Changing a minibinder against a DUF4279 protein

A phenylalanine on one of the target's strands offered a greasy ring in a site otherwise rich in charged and polar residues. That target was a DUF4279 domain-containing protein from Myxococcaceae, and the binder was a 78-residue miniprotein. None of these binders was made or assayed, so every structure and outcome here was computed.

Target sequence: MIVGVLRVSSPAFDVKAFLTRFPGLEPETVWRRGEPRQPRGEHADSGFHRTIVEAETGGEAVAEASRALTAMGPALEELRRLAVPCVVDFGMFIGGARRFTGSLALSPGDLRWFAEQGVGVTVSAYPASDEEDAEPASH

Starting binder: MKILEKQRVRVSSKRFLDIEARKNDDGKFTFSYRLYDKENPDKPIGGYSYTMSEDEDEFLDFVYDILDNHFPKHFIER

A model of the two together, with the target as the first chain:
Amino acid sequence: MIVGVLRVSSPAFDVKAFLTRFPGLEPETVWRRGEPRQPRGEHADSGFHRTIVEAETGGEAVAEASRALTAMGPALEELRRLAVPCVVDFGMFIGGARRFTGSLALSPGDLRWFAEQGVGVTVSAYPASDEEDAEPASH
Amino acid sequence: MKILEKQRVRVSSKRFLDIEARKNDDGKFTFSYRLYDKENPDKPIGGYSYTMSEDEDEFLDFVYDILDNHFPKHFIER
């Protein structure tokens, strides 16, 4: 299982103005520089993120990311013009026998394509051991 | 046992995490989460558990570092 999140942020990014111009983006989280950050501190930049990938394999994840980014081509072009960093962060669970490895395979063509879109790639792994039945502690 | 933090967060349209931080009866502290498929919510499909003997403040620093700096990259609170 891989969850890919498009992250867009910059200290100088006018995220509210941008999202007004591109209402179809439907971001899940939006923040502005100086707003309170939970549970403490303030956001150092302005940005948004949106889940664009929910896949079972690395190959499916890359294909879903490519389709989602293609569908938002005009927004990505504007983000490149504004020099706002964009990254797809692929989150996965690793651990136990069921998730012994996780892989994200990017061909040279994939790497060139993401670079042309101005979109970086990050992989984030979270521990998750196998779980069969009742856990040792709580519900 | 004393629950110090309990949350459910969305992982995807099909899956969620139940997250718990607690003080055990023996005075140790456990941070854990269970991964669930929404279609089969009675059976976890994965999990993580970490128990430490530190004091409560050090334990909560560990918990909130995860909840504030790592999980928000991918997971949304319910």

The phenylalanine was target F93. In the starting model, binder V11, L17, L35 and F75 rested on it, while binder F71, H74 and F75 lay against target Y126. This design was the current lead at the outset, and each mutant was built on the lead of its time.

G47->S/H74->K was worth a look, because it was predicted to improve binding. Binder strand position 47 kept its backbone pairing with target S129. Loop residue H74 had nestled among target V5, D89, G91 and Y126, whereas lysine only grazed target E28, and the binder shifted. Those losses hardly explained a gain, and neither change could be credited alone. This mutant became the current lead.

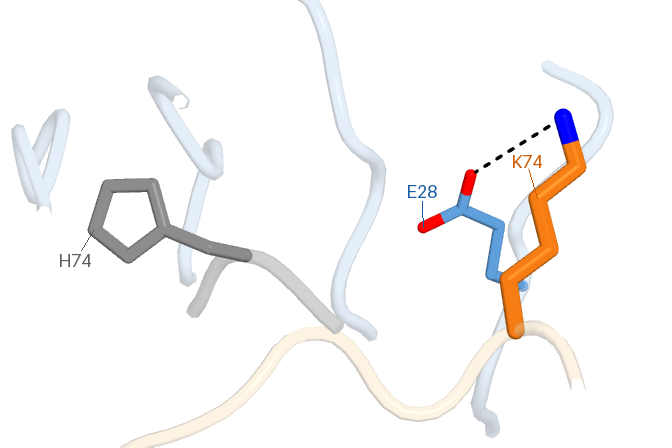
H74->K near target E28, with the old binder overlaid on the new pose, the old side chain gray, the new one orange and target residues blue. In every panel, a dashed line is a polar contact in that particular model; the discussion ignores those that don't recur across predictions.

Within the binder, R34->K/H70->Q decreased the predicted affinity. Strand residue R34 had no steady partner, and lysine merely brushed target E131. On the helix, glutamine kept the histidine's contacts with target Y126 and added a backbone hydrogen bond to target R7. The contacts left the decline unexplained.

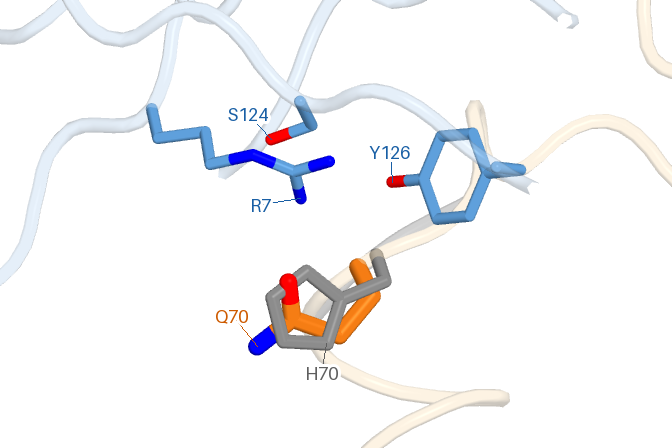
H70->Q with target R7, S124 and Y126.

R34->Q/Y48->H, placed in the current lead, seemed unfavorable to modelled binding. Binder position 34 remained unengaged. Strand residue 48 still lay on target P127, though histidine may cover a proline less well than tyrosine does. Elsewhere, binder Y33 stopped packing on target F93, and binder D57 on target R40.

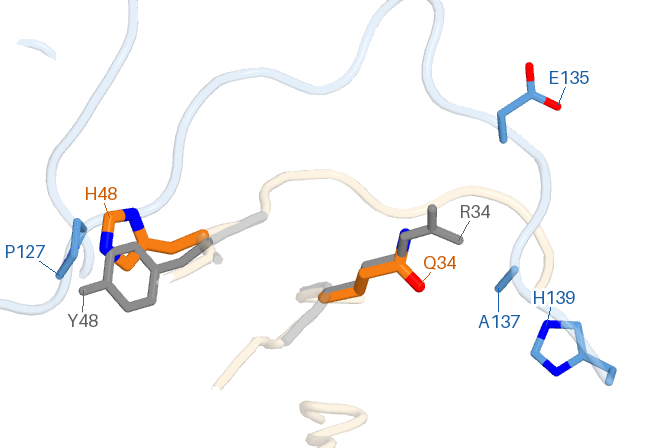
Y48->H and R34->Q with target P127, E135, A137 and H139.

After S13->D/L60->A, the binder was expected to hold the target more loosely than the current lead did. Loop residue S13 had hydrogen-bonded to target E54 through both backbone and side chain. Aspartate kept only the backbone bond and brought like charges together, a plausible cost. Helix residue 60 still reached target P39, but binder D57 lost its salt bridge to target R40.

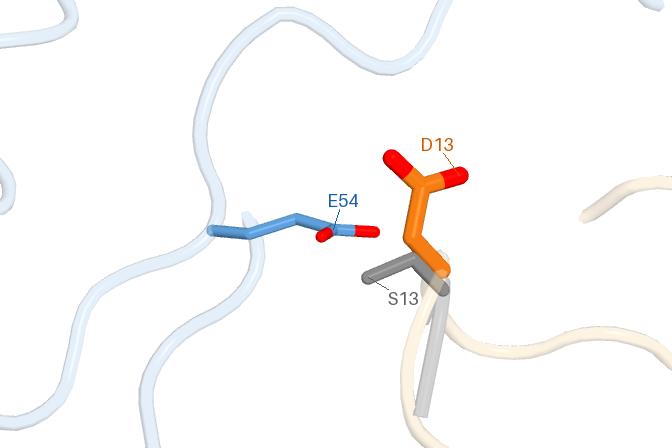
S13->D beside target E54.

Compared with the current lead, the binder carrying L17->Q/K74->H showed a large loss of predicted affinity. Strand residue L17 had packed on target F93, which the polar glutamine scarcely reached, so poorer cover of the ring was a likely cause. The restored binder H74 settled on target E28 without regaining its original contacts.

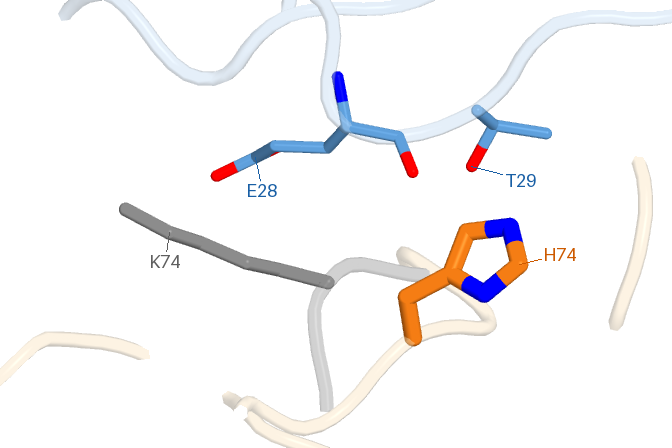
K74->H with target E28 and T29.

Y48->M/D61->S deserved a look, as it impaired computed binding. Methionine still met target P127, but without a flat ring. Binder helix residue D61 had formed a salt bridge with target R40, while serine just skimmed target P39. Either loss could have mattered.

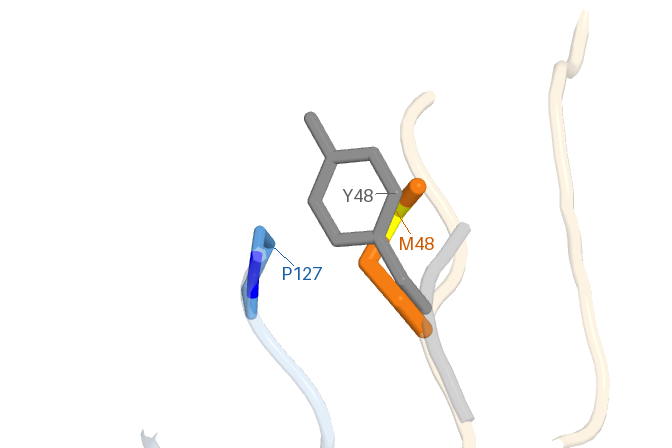
Y48->M against target P127.

The S47->G/K73->P changes lowered the binder's predicted affinity. Glycine preserved the backbone pairing with target S129, and the proline in the binder's loop leaned on target E28, where lysine had leaned on T29. Binder R34 gained a salt bridge to target E132, while binder P44 left target E131. Glycine may have loosened the strand, but its effect was not isolated.

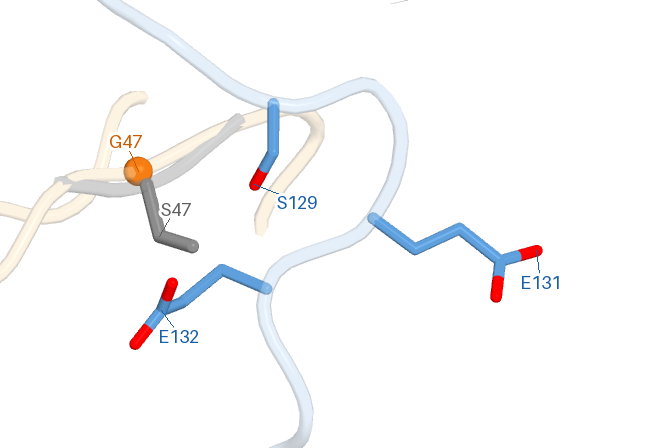
S47->G with target S129, E131 and E132.

In the current lead, D42->K/F71->N appeared to disfavor binding in the prediction. Binder loop position 42 had no lasting target contact with either charge. F71 had packed against target Y126, whereas asparagine found no steady partner, and the binder moved. Losing that aromatic contact was the likelier cause.

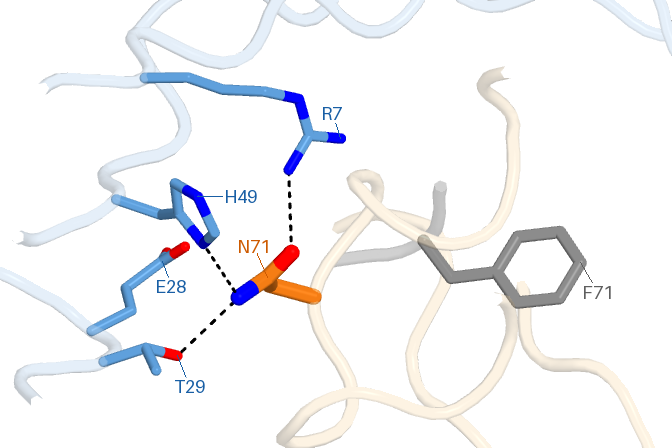
F71->N with target R7, E28, T29 and H49, the old binder overlaid on the new pose.

With S12->V/R34->Y, the modelled grip was far looser than the current lead's. Binder strand residue S12 had touched target E54, and valine reached target M1 as well, as did binder V11 and L35. Y34 found no stable partner. The added packing did not account for the loss, though a branched side chain may have fitted poorly at position 12.

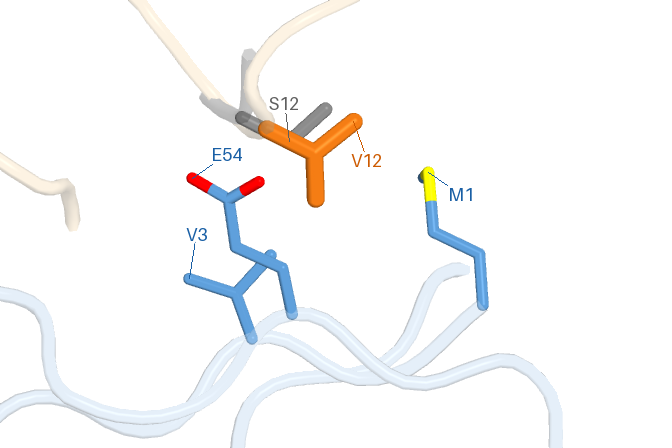
S12->V with target M1, V3 and E54.

Relative to the current lead, I45->Y/F71->V brought a steep fall in predicted affinity. Binder strand residue I45 had made a backbone hydrogen bond to target R99, while tyrosine only grazed that residue and its surroundings. Binder V71 no longer packed on target Y126, suggesting that a small greasy group could not replace the ring.

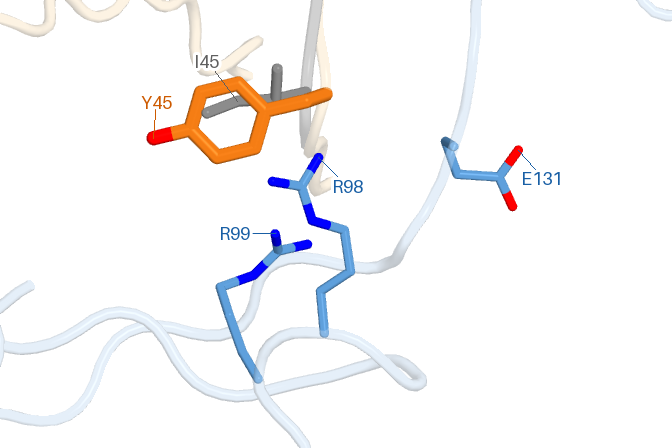
I45->Y with target R98, R99 and E131.

S13->D/R15->M merited attention, because it weakened predicted binding. Binder strand position 15 packed on target M1 before and after. Aspartate again traded the serine's side-chain hydrogen bond for like charge beside target E54, the probable liability. A new salt bridge from binder K14 to target E56 evidently did not compensate.

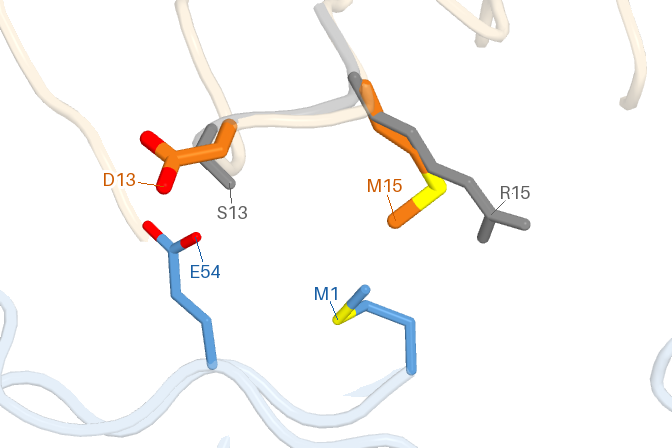
S13->D and R15->M with target M1 and E54.

Within the binder, R34->K/K73->G left the computed affinity about the same. K34 formed a salt bridge with target E132 that arginine had lacked, while G73 gave up the packing on target T29. The effects may have cancelled, or both may have been small. The current lead stayed.

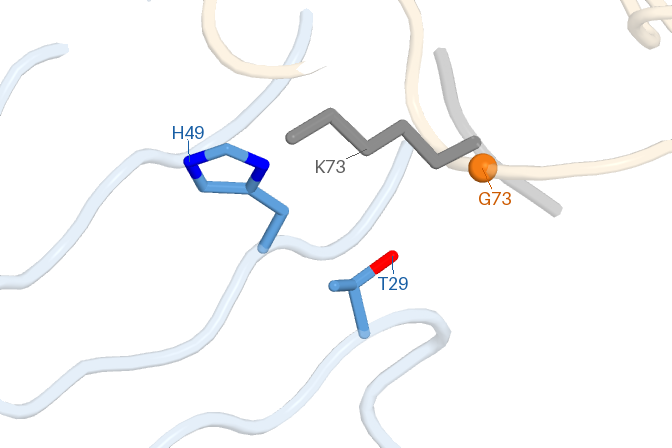
K73->G with target T29 and H49.

It seemed that G46->I/F71->T was strongly unfavorable to predicted binding. Binder strand residue G46 had barely met the target, whereas isoleucine pressed on target F93, R99, A128 and S129. Binder I45 lost its bond to target R99 and binder V11 left F93, perhaps through crowding. Threonine also surrendered the contact of binder F71 with target Y126.

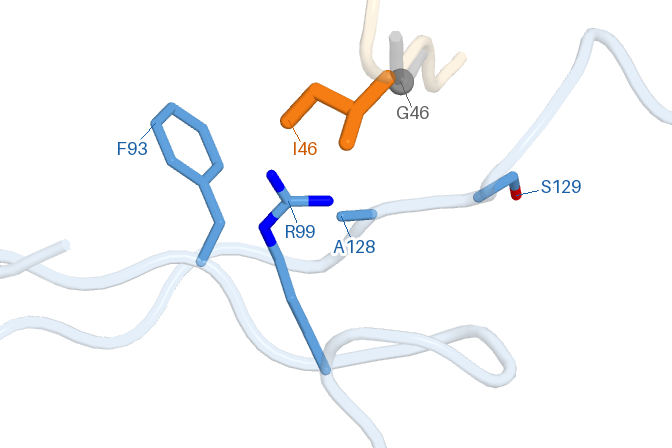
G46->I among target F93, R99, A128 and S129.

After V11->A/D68->Q, the binder was predicted to hold on more tightly than the current lead. Alanine on the binder's strand still touched target F93. On the helix, glutamine gave up a salt bridge to target R37, only brushing it, H43 and H49. The binder shifted, bringing its F71 onto target F93, while its S12 and R15 eased off target E54 and M1. The smaller alanine may have allowed this reseating, but the changes were not tested separately. This mutant became the current lead.

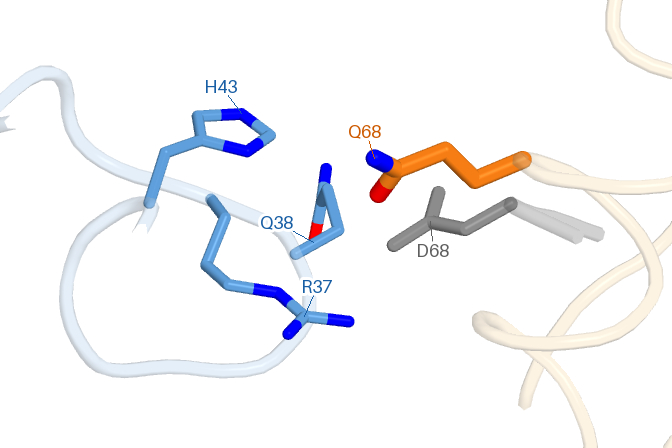
D68->Q with target R37, Q38 and H43.

Against the new current lead, L35->I/H70->Q showed a large loss of modelled affinity. Binder strand position 35 still packed on target F93. Binder H70 now had a side-chain hydrogen bond to target Y126, which glutamine replaced with backbone bonds to target R7 and Y126. Glutamine had also accompanied a decline before that bond existed, so the ring's shape may have mattered too.

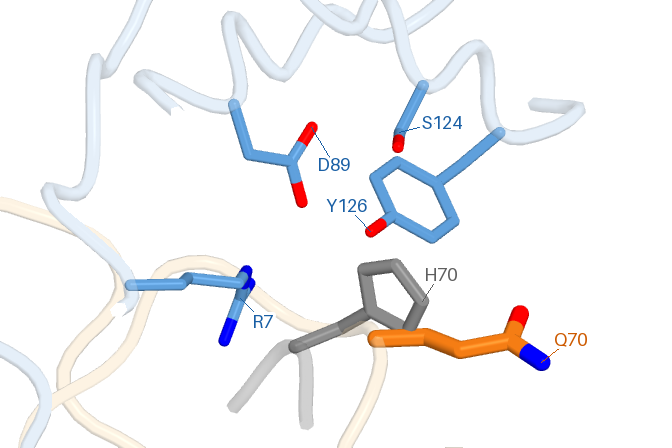
H70->Q with target R7, D89, S124 and Y126.

D57->E/H70->Y was worth examining, as it impaired predicted binding. Glutamate on the binder's helix preserved the salt bridge to target R40. Tyrosine, like glutamine, lost the side-chain bond to target Y126, and binder F71 slipped off target F93. An aromatic ring alone apparently did not substitute for histidine.

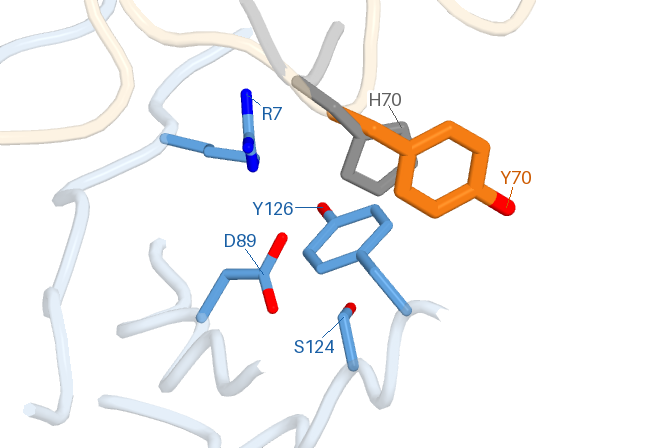
H70->Y with target R7, D89, S124 and Y126.

The S12->T/G46->A changes sharply decreased the binder's expected affinity. Threonine packed on target M1 and E54, which serine now only skimmed, while alanine stayed in light contact with target R99, A128 and S129. Binder F71 again left target F93. As with valine and isoleucine earlier, extra bulk at these positions may have disturbed the seating.

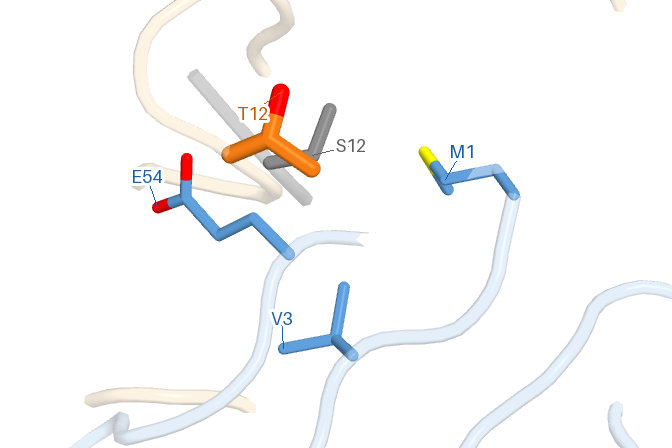
S12->T with target M1, V3 and E54.

Placed in the current lead, R10->W/D61->I looked unfavorable to computed binding. Binder strand residue R10 gave up its salt bridge to target E54, and tryptophan spread over target V3, V5, F93 and Y126, hydrogen-bonding to T51. Binder I61 exchanged the bridge to target R40 for packing on P39. The pose moved and binder S13 released target E54, so the new greasy contacts apparently did not repay the polar ones.

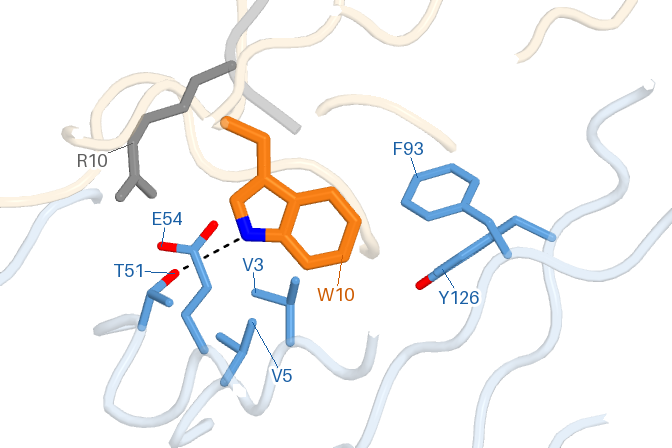
R10->W with target V3, V5, T51, E54, F93 and Y126.

After S13->K/L35->I, the predicted hold was looser than the current lead's. Binder I35 still met target F93. Lysine kept the backbone bond to target E54 but lost the side-chain bond and, despite its opposite charge, made no salt bridge. Together with the aspartate mutants, this suggested that the serine's hydroxyl mattered more than charge.

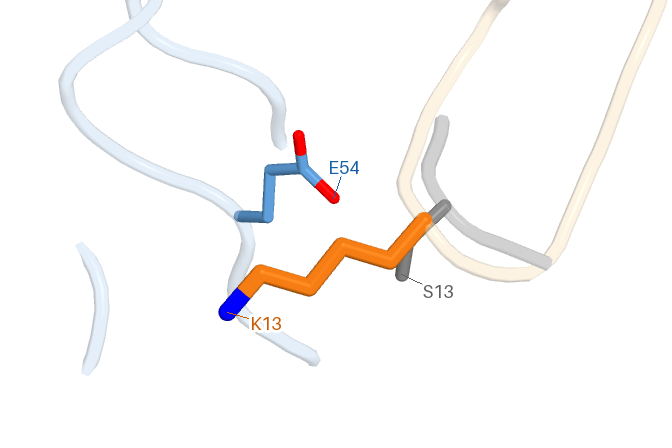
S13->K beside target E54.

The best design overall carried V11->A/G47->S/D68->Q/H74->K. It was predicted to bind far better than the starting binder, and its interface was modelled with confidence.

Final binder: MKILEKQRVRASSKRFLDIEARKNDDGKFTFSYRLYDKENPDKPIGSYSYTMSEDEDEFLDFVYDILQNHFPKKFIER

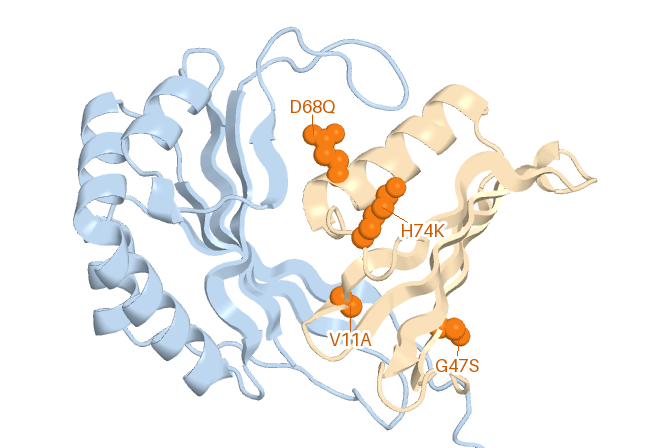
The final complex, with the target pale blue, the binder pale orange and side chains differing from the start as orange spheres.

The predictions favored covering target F93 with hydrophobic side chains, here binder A11, L17, Y33, L35 and F71. They favored histidine and phenylalanine at binder positions 70 and 71 against target Y126, and tyrosine at 48 over target P127. Binder I45 and S47 supplied backbone bonds to target R99 and S129, with glycine preferred between them. Around this core, the favored arrangement set binder R10 and the hydroxyl of S13 against target E54, and acidic binder D57 and D61 against target R40.

The predictions argued against enlarging binder S12 or G46, putting either charge at 13, placing glutamine at 17 or isoleucine at 35, and replacing the rings at 48, 70 or 71. Because changes came in pairs, each preference remained an inference. Extra contacts alone were a poor guide, and the favored binder gave some up as it settled around target F93 and Y126.